The target was a ricin B lectin domain-containing protein from the fungus Collybiopsis confluens, or possibly a single domain of it. Its site was a patch of β-strands and adjoining loops, where basic side chains lay among small hydrophobic ones.

Target sequence: MNFNGKYRIQNVLTKRFLRATNNINSGSILETSEAPKAPAVFDQSYAFNVRTVTGDQARFTSSFKTLVAGVGDSGEAENSPIVWKRGGQLFEVTQVGEQDQVYNIRLTSADDLYWFDAPAAEHPAATVVLRKGNNTDQTAWRLLPIA

Starting minibinder, 94 residues: MFTLEQFKEFLERIRKFAKENGVEVEIEIHDGNDLEYVADVYMKKGDEEFGANVFATKAGEVDVFTKGPEEKLKEYAERYEKPFERIFEEVKNQ

Here is the predicted structure of the unmutated complex.
């Protein structure tokens, strides 16, 4: 896949969107939120720069801070959160079957740990964690280009 | 093809460009990955503080993403991202 631009990123099952405000810091957990009330092009907190560096490997940067999505201090383990961090971590982004704009996002270092939208039953935001396997739409993400 | 020495020259040219526009710059090179060099550029003009992520692939491509207050992002893209990308092309092609 060849990503080069800004995208809204939506979980297929939960319908929630990745969101990163100007309040994130290194170590902040990558979160999903309900859809924006206004068009996404006007709310940059829902916009992410996604760039394919080679093959299916891409990086994800926030709009407001010099931070990339990556693995935090919890390491590359199931249920570890994806966090905002400094540096240049890459993820494998592969299309789900032949579905247009629908992808799995996984570690480059492990072939079975995927970004998973973990709903927080008692909190308004859900967190993105690593989960083993991709047999659920909670590991499927729409990467929607922003014009 | 694009080397660490070229990346450092690119960053020094960014520093010179910013200084010519009244912007103080501090650059921090980070651990990248096998495919990219990565730096953060901290910028200050008067009381205004902002920044940029810089990613330069070893294949010779660059991404510059300015960061700061939402209302300023379009201005920063014109004032800094585009000129930084132009400087990258100059360093790559010399």
């Amino acid at each position: 896949m060849n990503f080069n631009g800004k995208y809204r990123i939506q979980n297929v099952l939960t319908k929630r969107f990745l969101r990163a405000t100007n309040n994130i810091n290194s170590g902040s957990i990558l979160e999903t939120s309900e859809a924006p009330k206004a068009p996404a092009v006007f709310d940059q907190s829902y916009a992410f720069n996604v760039r394919t560096v080679t093959g299916d490997q891409a990086r994800f940067t926030s709009s407001f801070k010099t931070l990339v999505a990556g693995v935090g201090d919890s390491g590359e383990a199931e249920n570890s959160p994806i966090v905002w961090k400094r540096g240049g971590q890459l993820f494998e982004v592969t299309q789900v079957g032949e579905q247009d704009q629908v992808y799995n996002i996984r570690l480059t270092s492990a072939d079975d740990l995927y970004w998973f939208d973990a709903p927080a039953a008692e909190h308004p935001a859900a967190t993105v964690v690593l989960r083993k396997g991709n047999n659920t739409d909670q590991t499927a993400w729409r990467l929607l280009p922003i014009a | 093809m694009f080397t660490l020495e070229q990346f450092k020259e690119f960053l020094e040219r960014i520093r010179k460009f910013a200084k010519e526009n009244g912007v103080e710059v501090e650059i921090e090179i980070h651990d990248g990955n096998d495919l990219e060099y990565v730096a953060d550029v901290y910028m200050k003009k008067g009381d205004e503080e902002f920044g940029a992520n810089v990613f330069a692939t070893k294949a010779g491509e660059v991404d510059v993403f300015t960061k700061g207050p939402e209302e300023k992002l379009k201005e920063y893209a014109e004032r800094y991202e585009k000129p930084f990308e132009r400087i990258f092309e100059e360093v790559k092609n010399q």

Every structure and outcome described here was computed, and none rests on a binding measurement.

The first mutant, Glu36→Ala in the binder's second strand, scored far below the starting design. Glu36 had formed a salt bridge with target Arg59 and rested against target Val53. Alanine offered neither the charge nor the reach, which may explain why no reliable complex was predicted.

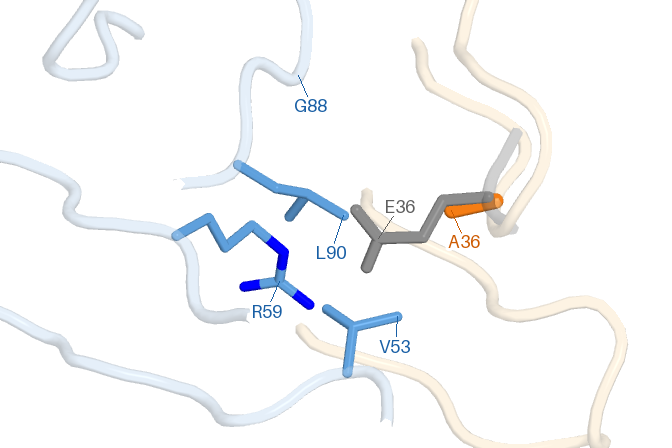
Glu36→Ala laid onto the earlier pose, with the old side chain gray, the new one orange, and target Val53, Arg59 and Leu90 blue. Only one of the repeated predictions is pictured each time, with dashes for its possible hydrogen bonds; a bond that most other predictions lack is treated as absent in the text.

Leu73→Phe, in the second helix, scored about level with the start and was not kept. The ring preserved leucine's contact with target Phe64 and also reached target Gln44, but the added packing brought no predicted benefit.

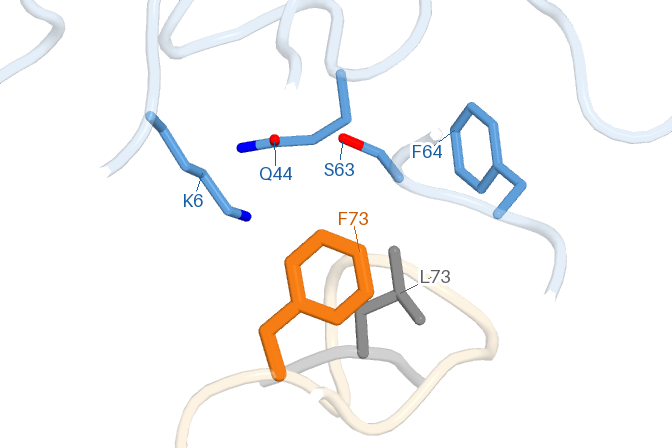
Leu73→Phe beside target Gln44 and Phe64.

Glu36→Arg scored far below the starting design, and the binder could not be placed with confidence. The edit replaced the acidic partner of target Arg59 with a like charge, so repulsion plausibly compounded the loss of the salt bridge.

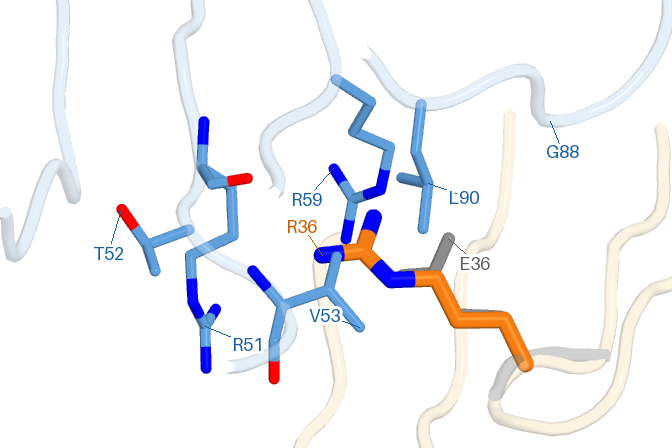
Glu36→Arg laid onto the earlier pose, near target Arg51, Val53 and Arg59.

The loop edit Asn33→Thr scored above the start and became the running best. Asparagine had hydrogen-bonded to the backbone of target Gly88 and touched Leu90, whereas threonine lay against Gly88 and Gln89. Binder Asp31 now made a backbone-to-backbone hydrogen bond with Gly88, and binder Leu35 met Leu90. The β-branched residue may have seated the loop better, although the Asp31 bond had also appeared with Leu73→Phe, to no advantage.

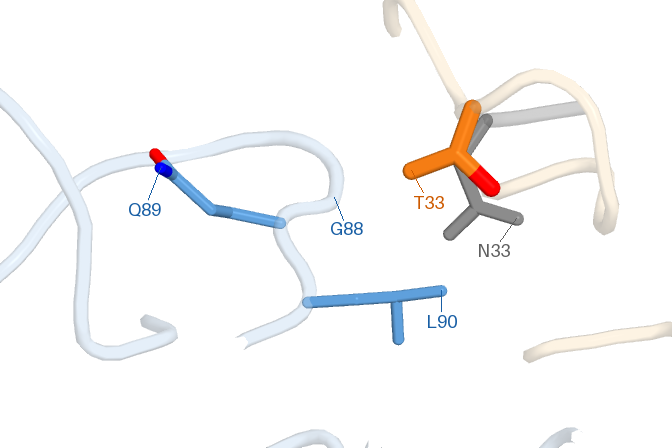
Asn33→Thr with target Gly88, Gln89 and Leu90.

With Lys67→Pro, in the loop after the fourth strand, the mutant scored far above the running best and replaced it. Lysine had hydrogen-bonded to the backbone of target Ser62 and leaned on target Lys65. Proline fitted against target Phe64, Lys65 and Thr66, while the backbone of binder Gly68 gained hydrogen bonds to target Gln44 and Ser63. The ring probably stiffened the loop in a useful shape, and removing a positive charge beside Lys65 may also have helped.

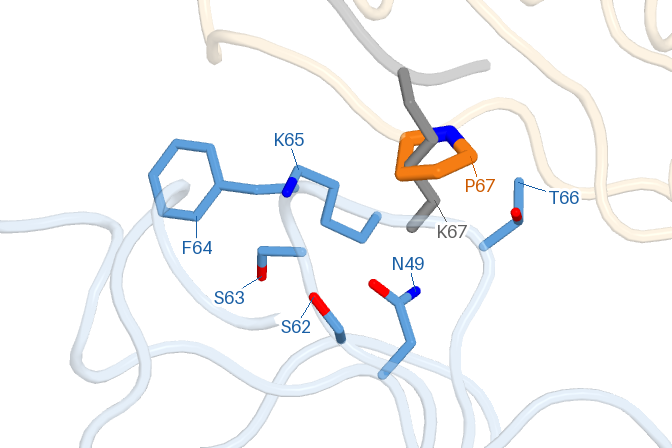
Lys67→Pro alongside the target loop from Ser62 to Thr66.

Glu36→Tyr scored above the running best and was carried forward with Thr33 and Pro67. The salt bridge to target Arg59 gave way to packing against target Leu90 and a hydrogen bond to its backbone. Elsewhere, binder Glu28 paired with target Arg86, and binder His30 and Asp40 bonded to the backbone of target Gly87, while Asp31 and Thr33 lost their contacts with Gly88. Position 36 thus seemed able to do without an acid if the replacement found a polar anchor of its own, as alanine and arginine apparently had not in the starting design.

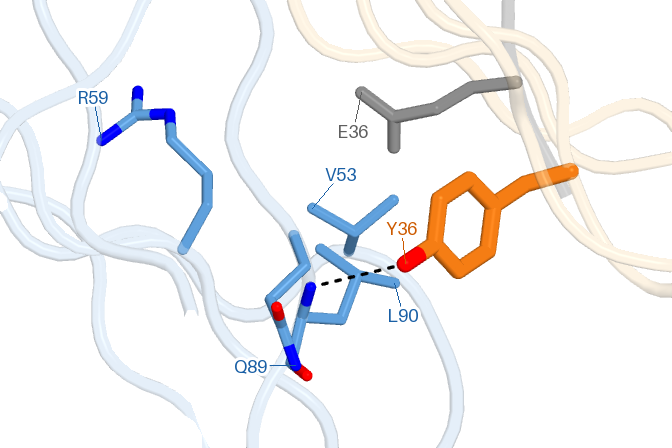
Glu36→Tyr with target Arg59, Gln89 and Leu90.

In the third strand, Phe55→Ser scored far below the new running best. The phenyl ring had occupied the middle of the interface, touching target Arg59, Val68, Gly88, Gln89 and Leu90. No dependable binding geometry emerged with serine, which was presumably too small and polar to fill that space.

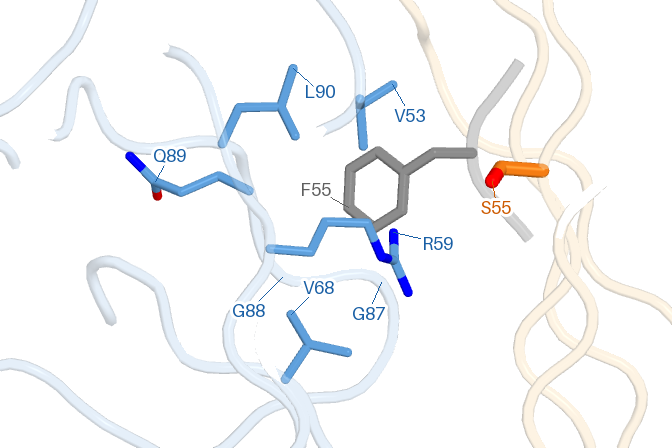
Phe55→Ser amid target Arg59, Val68, Gly88 and Leu90.

Phe55→Met also scored far below the running best. Methionine still reached target Arg59, Gly88 and Leu90, and added Val53, but let go of Val68 and Gln89. Hydrophobicity alone seemed insufficient, perhaps because a flexible chain could not reproduce the ring's broad, flat face.

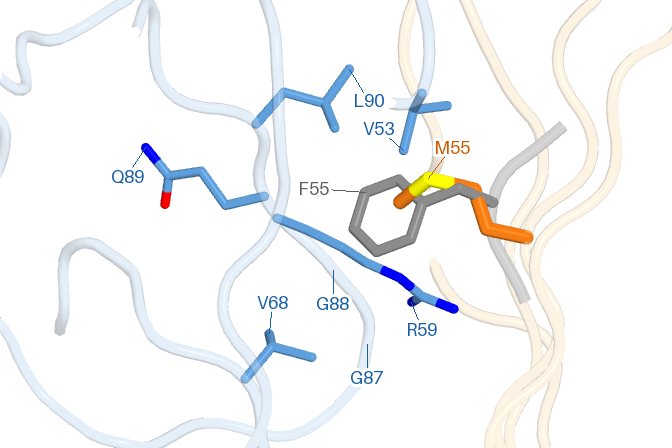
Phe55→Met with target Val53, Arg59, Val68 and Leu90.

The second-strand mutant Asp40→Glu scored far below the running best. Glutamate kept the hydrogen bond to the backbone of target Gly87 and added one to target Thr66. However, binder His30 lost its bond to Gly87, binder Gly51 lost its bond to Thr66, and binder Tyr36 switched its bond from target Leu90 to Gly88. One extra methylene may have pushed the surrounding network out of register.

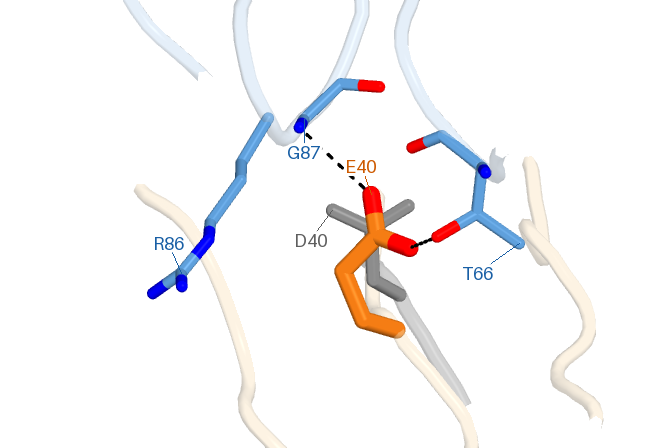
Asp40→Glu near target Thr66, Arg86 and Gly87.

Ala18→Leu, in the first helix, scored far below the running best. Neither residue made lasting contact with the target, so local contacts did not explain the result. The bulkier side chain might have disturbed the binder's own packing, since its Tyr36 and Gly51 lost their hydrogen bonds to target Leu90 and Thr66.

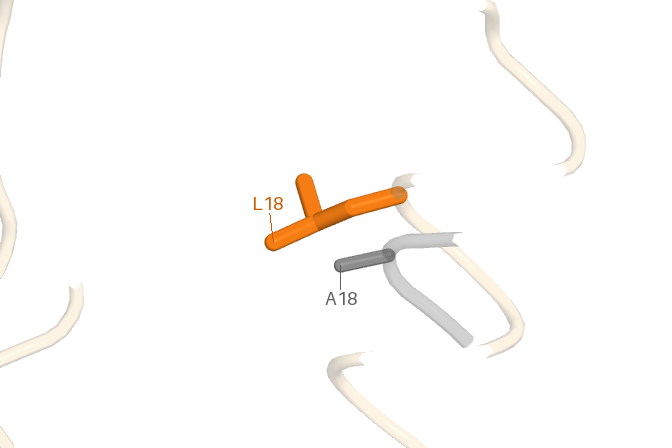
Ala18→Leu, with no target residue near enough to be drawn.

The Phe55→His mutant scored far below the running best. Of phenylalanine's partners on the target, histidine retained only Arg59. Taken with serine and methionine, this smaller, more polar ring suggested that the position needed size, flatness and hydrophobicity together.

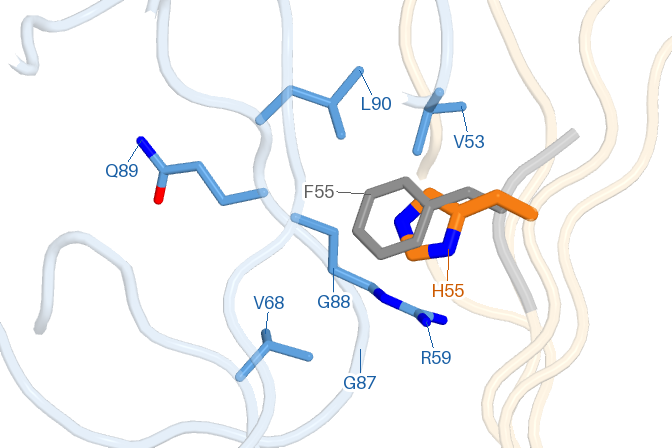
Phe55→His among target Arg59, Val68, Gln89 and Leu90.

In the second helix, Glu70→Gln scored far below the running best. Glutamate had lain against target Lys6 and Phe42, forming a salt bridge with the lysine, while its backbone bonded to target Gln44. Glutamine kept the Phe42 and Gln44 contacts but lost Lys6. Because the two side chains are similar in size, the missing charge was the likely cause.

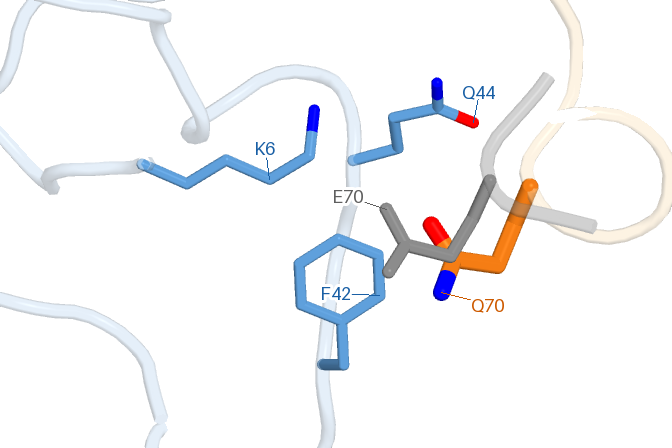
Glu70→Gln with target Lys6, Phe42 and Gln44.

Phe65→Tyr, in the fourth strand, scored roughly on a par with the running best, which stayed unchanged. Both rings rested on target Asn49, Arg59 and Thr61. The hydroxyl appeared to be tolerated without finding a hydrogen-bond partner on the target.

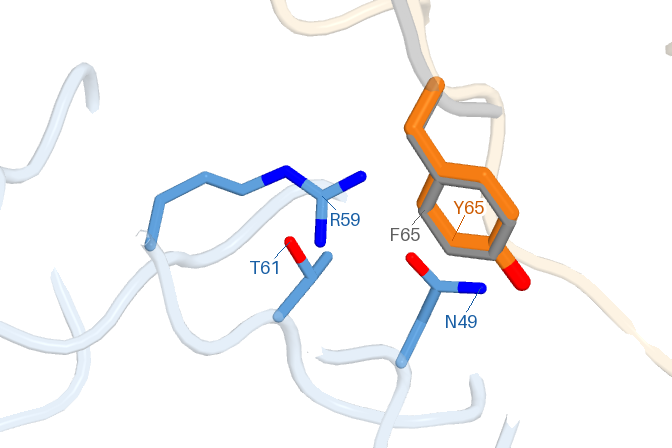
Phe65→Tyr beside target Asn49, Arg59 and Thr61.

The loop mutant Gly68→Val scored far below the running best. Glycine's backbone had hydrogen-bonded to target Gln44, but with valine the binder's placement became uncertain. A branched side chain may have crowded the target or prevented a backbone turn that glycine adopts easily.

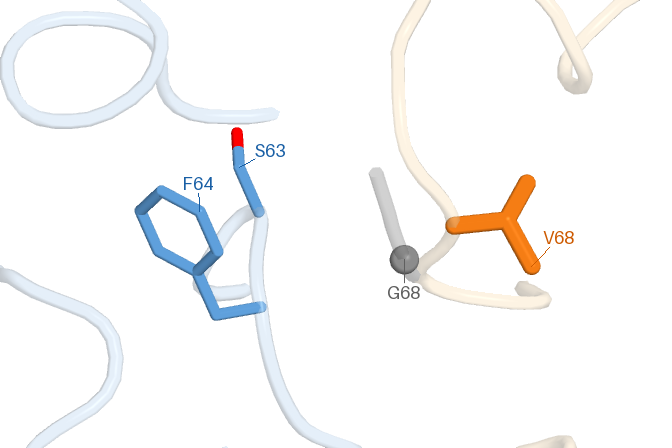
Gly68→Val near target Ser63 and Phe64.

Glu70→Arg scored far below the running best. Like glutamine, arginine kept the packing against target Phe42 and the backbone bond to Gln44 while losing the salt bridge to Lys6. Its positive charge was presumably a poor match for that lysine as well.

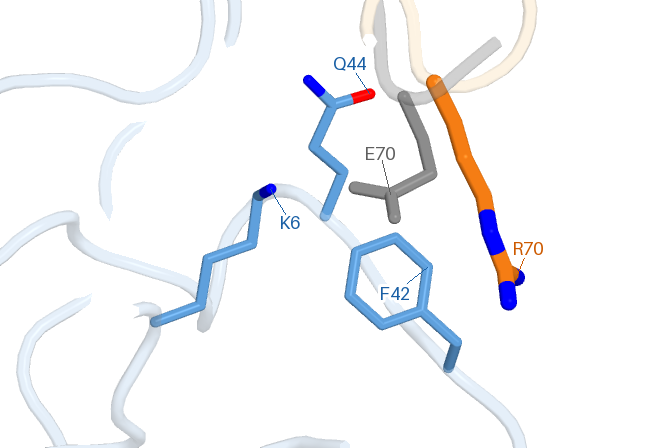
Glu70→Arg with target Lys6, Phe42 and Gln44.

With Tyr36→Leu, the binder scored far below the running best. Leucine still touched target Leu90, but its side chain could not hydrogen-bond to that residue's backbone. This supported the inference that position 36 needed a well-matched polar group, although the loss of the ring may also have mattered.

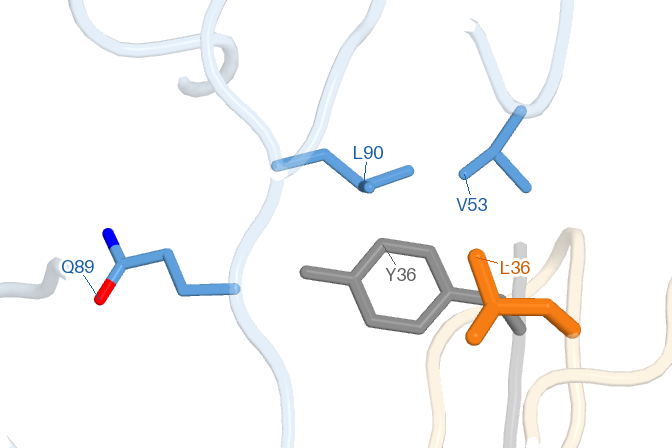
Tyr36→Leu beside target Val53, Gln89 and Leu90.

Glu70→Ser scored far below the running best. Serine reached neither Lys6 nor Phe42 on the target, leaving only the backbone bond to Gln44. Every replacement at this position had kept that bond and lost Lys6, which pointed to the salt bridge as the important interaction.

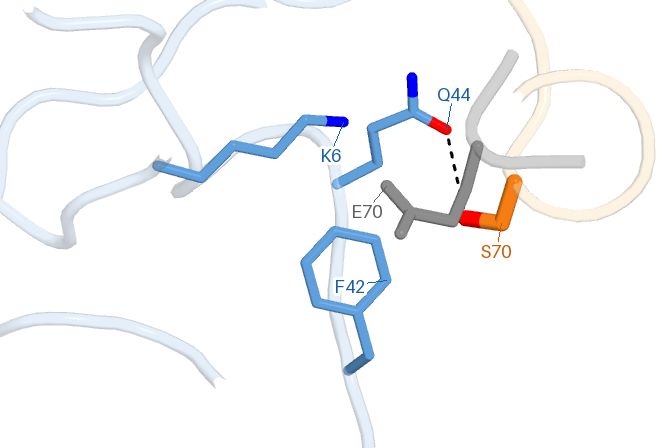
Glu70→Ser with target Lys6, Phe42 and Gln44.

The best design overall carried Asn33→Thr, Glu36→Tyr and Lys67→Pro. It scored far above the start, and its interface was predicted with confidence.

Final sequence: MFTLEQFKEFLERIRKFAKENGVEVEIEIHDGTDLYYVADVYMKKGDEEFGANVFATKAGEVDVFTPGPEEKLKEYAERYEKPFERIFEEVKNQ

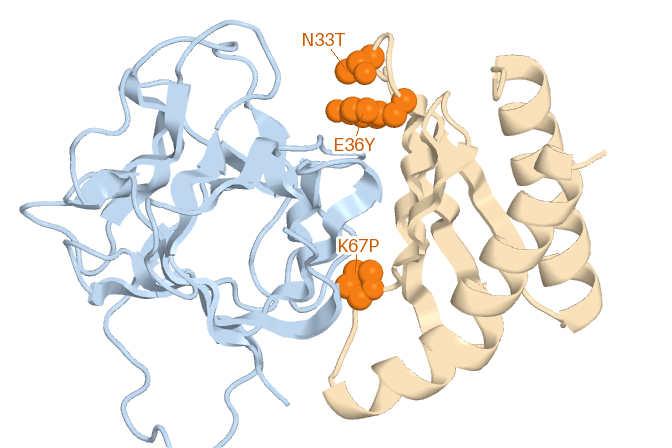
The final complex, with the target pale blue, the binder pale orange, and the side chains that differ from the start as orange spheres.

Against this target, the predictions favored a large nonpolar ring at binder position 55, spanning target Arg59, Val68 and the Gly88–Leu90 loop. Around it they favored tyrosine at 36 to pack against and hydrogen-bond with target Leu90, the short acid aspartate at 40 to meet the backbone of target Gly87, and threonine at 33, although its own contacts did not persist. Toward the other end of the interface, they preferred proline at 67 against target Lys65 and Thr66, glycine at 68, and glutamate at 70 opposite target Lys6. Position 65 accepted phenylalanine or tyrosine, and position 73 leucine or phenylalanine.

The predictions disfavored smaller or more flexible substitutes for binder Phe55, loss of the negative charge at 70, and alanine, arginine or leucine at 36. They also disfavored added bulk at 40 and 68, and even at 18, away from the interface.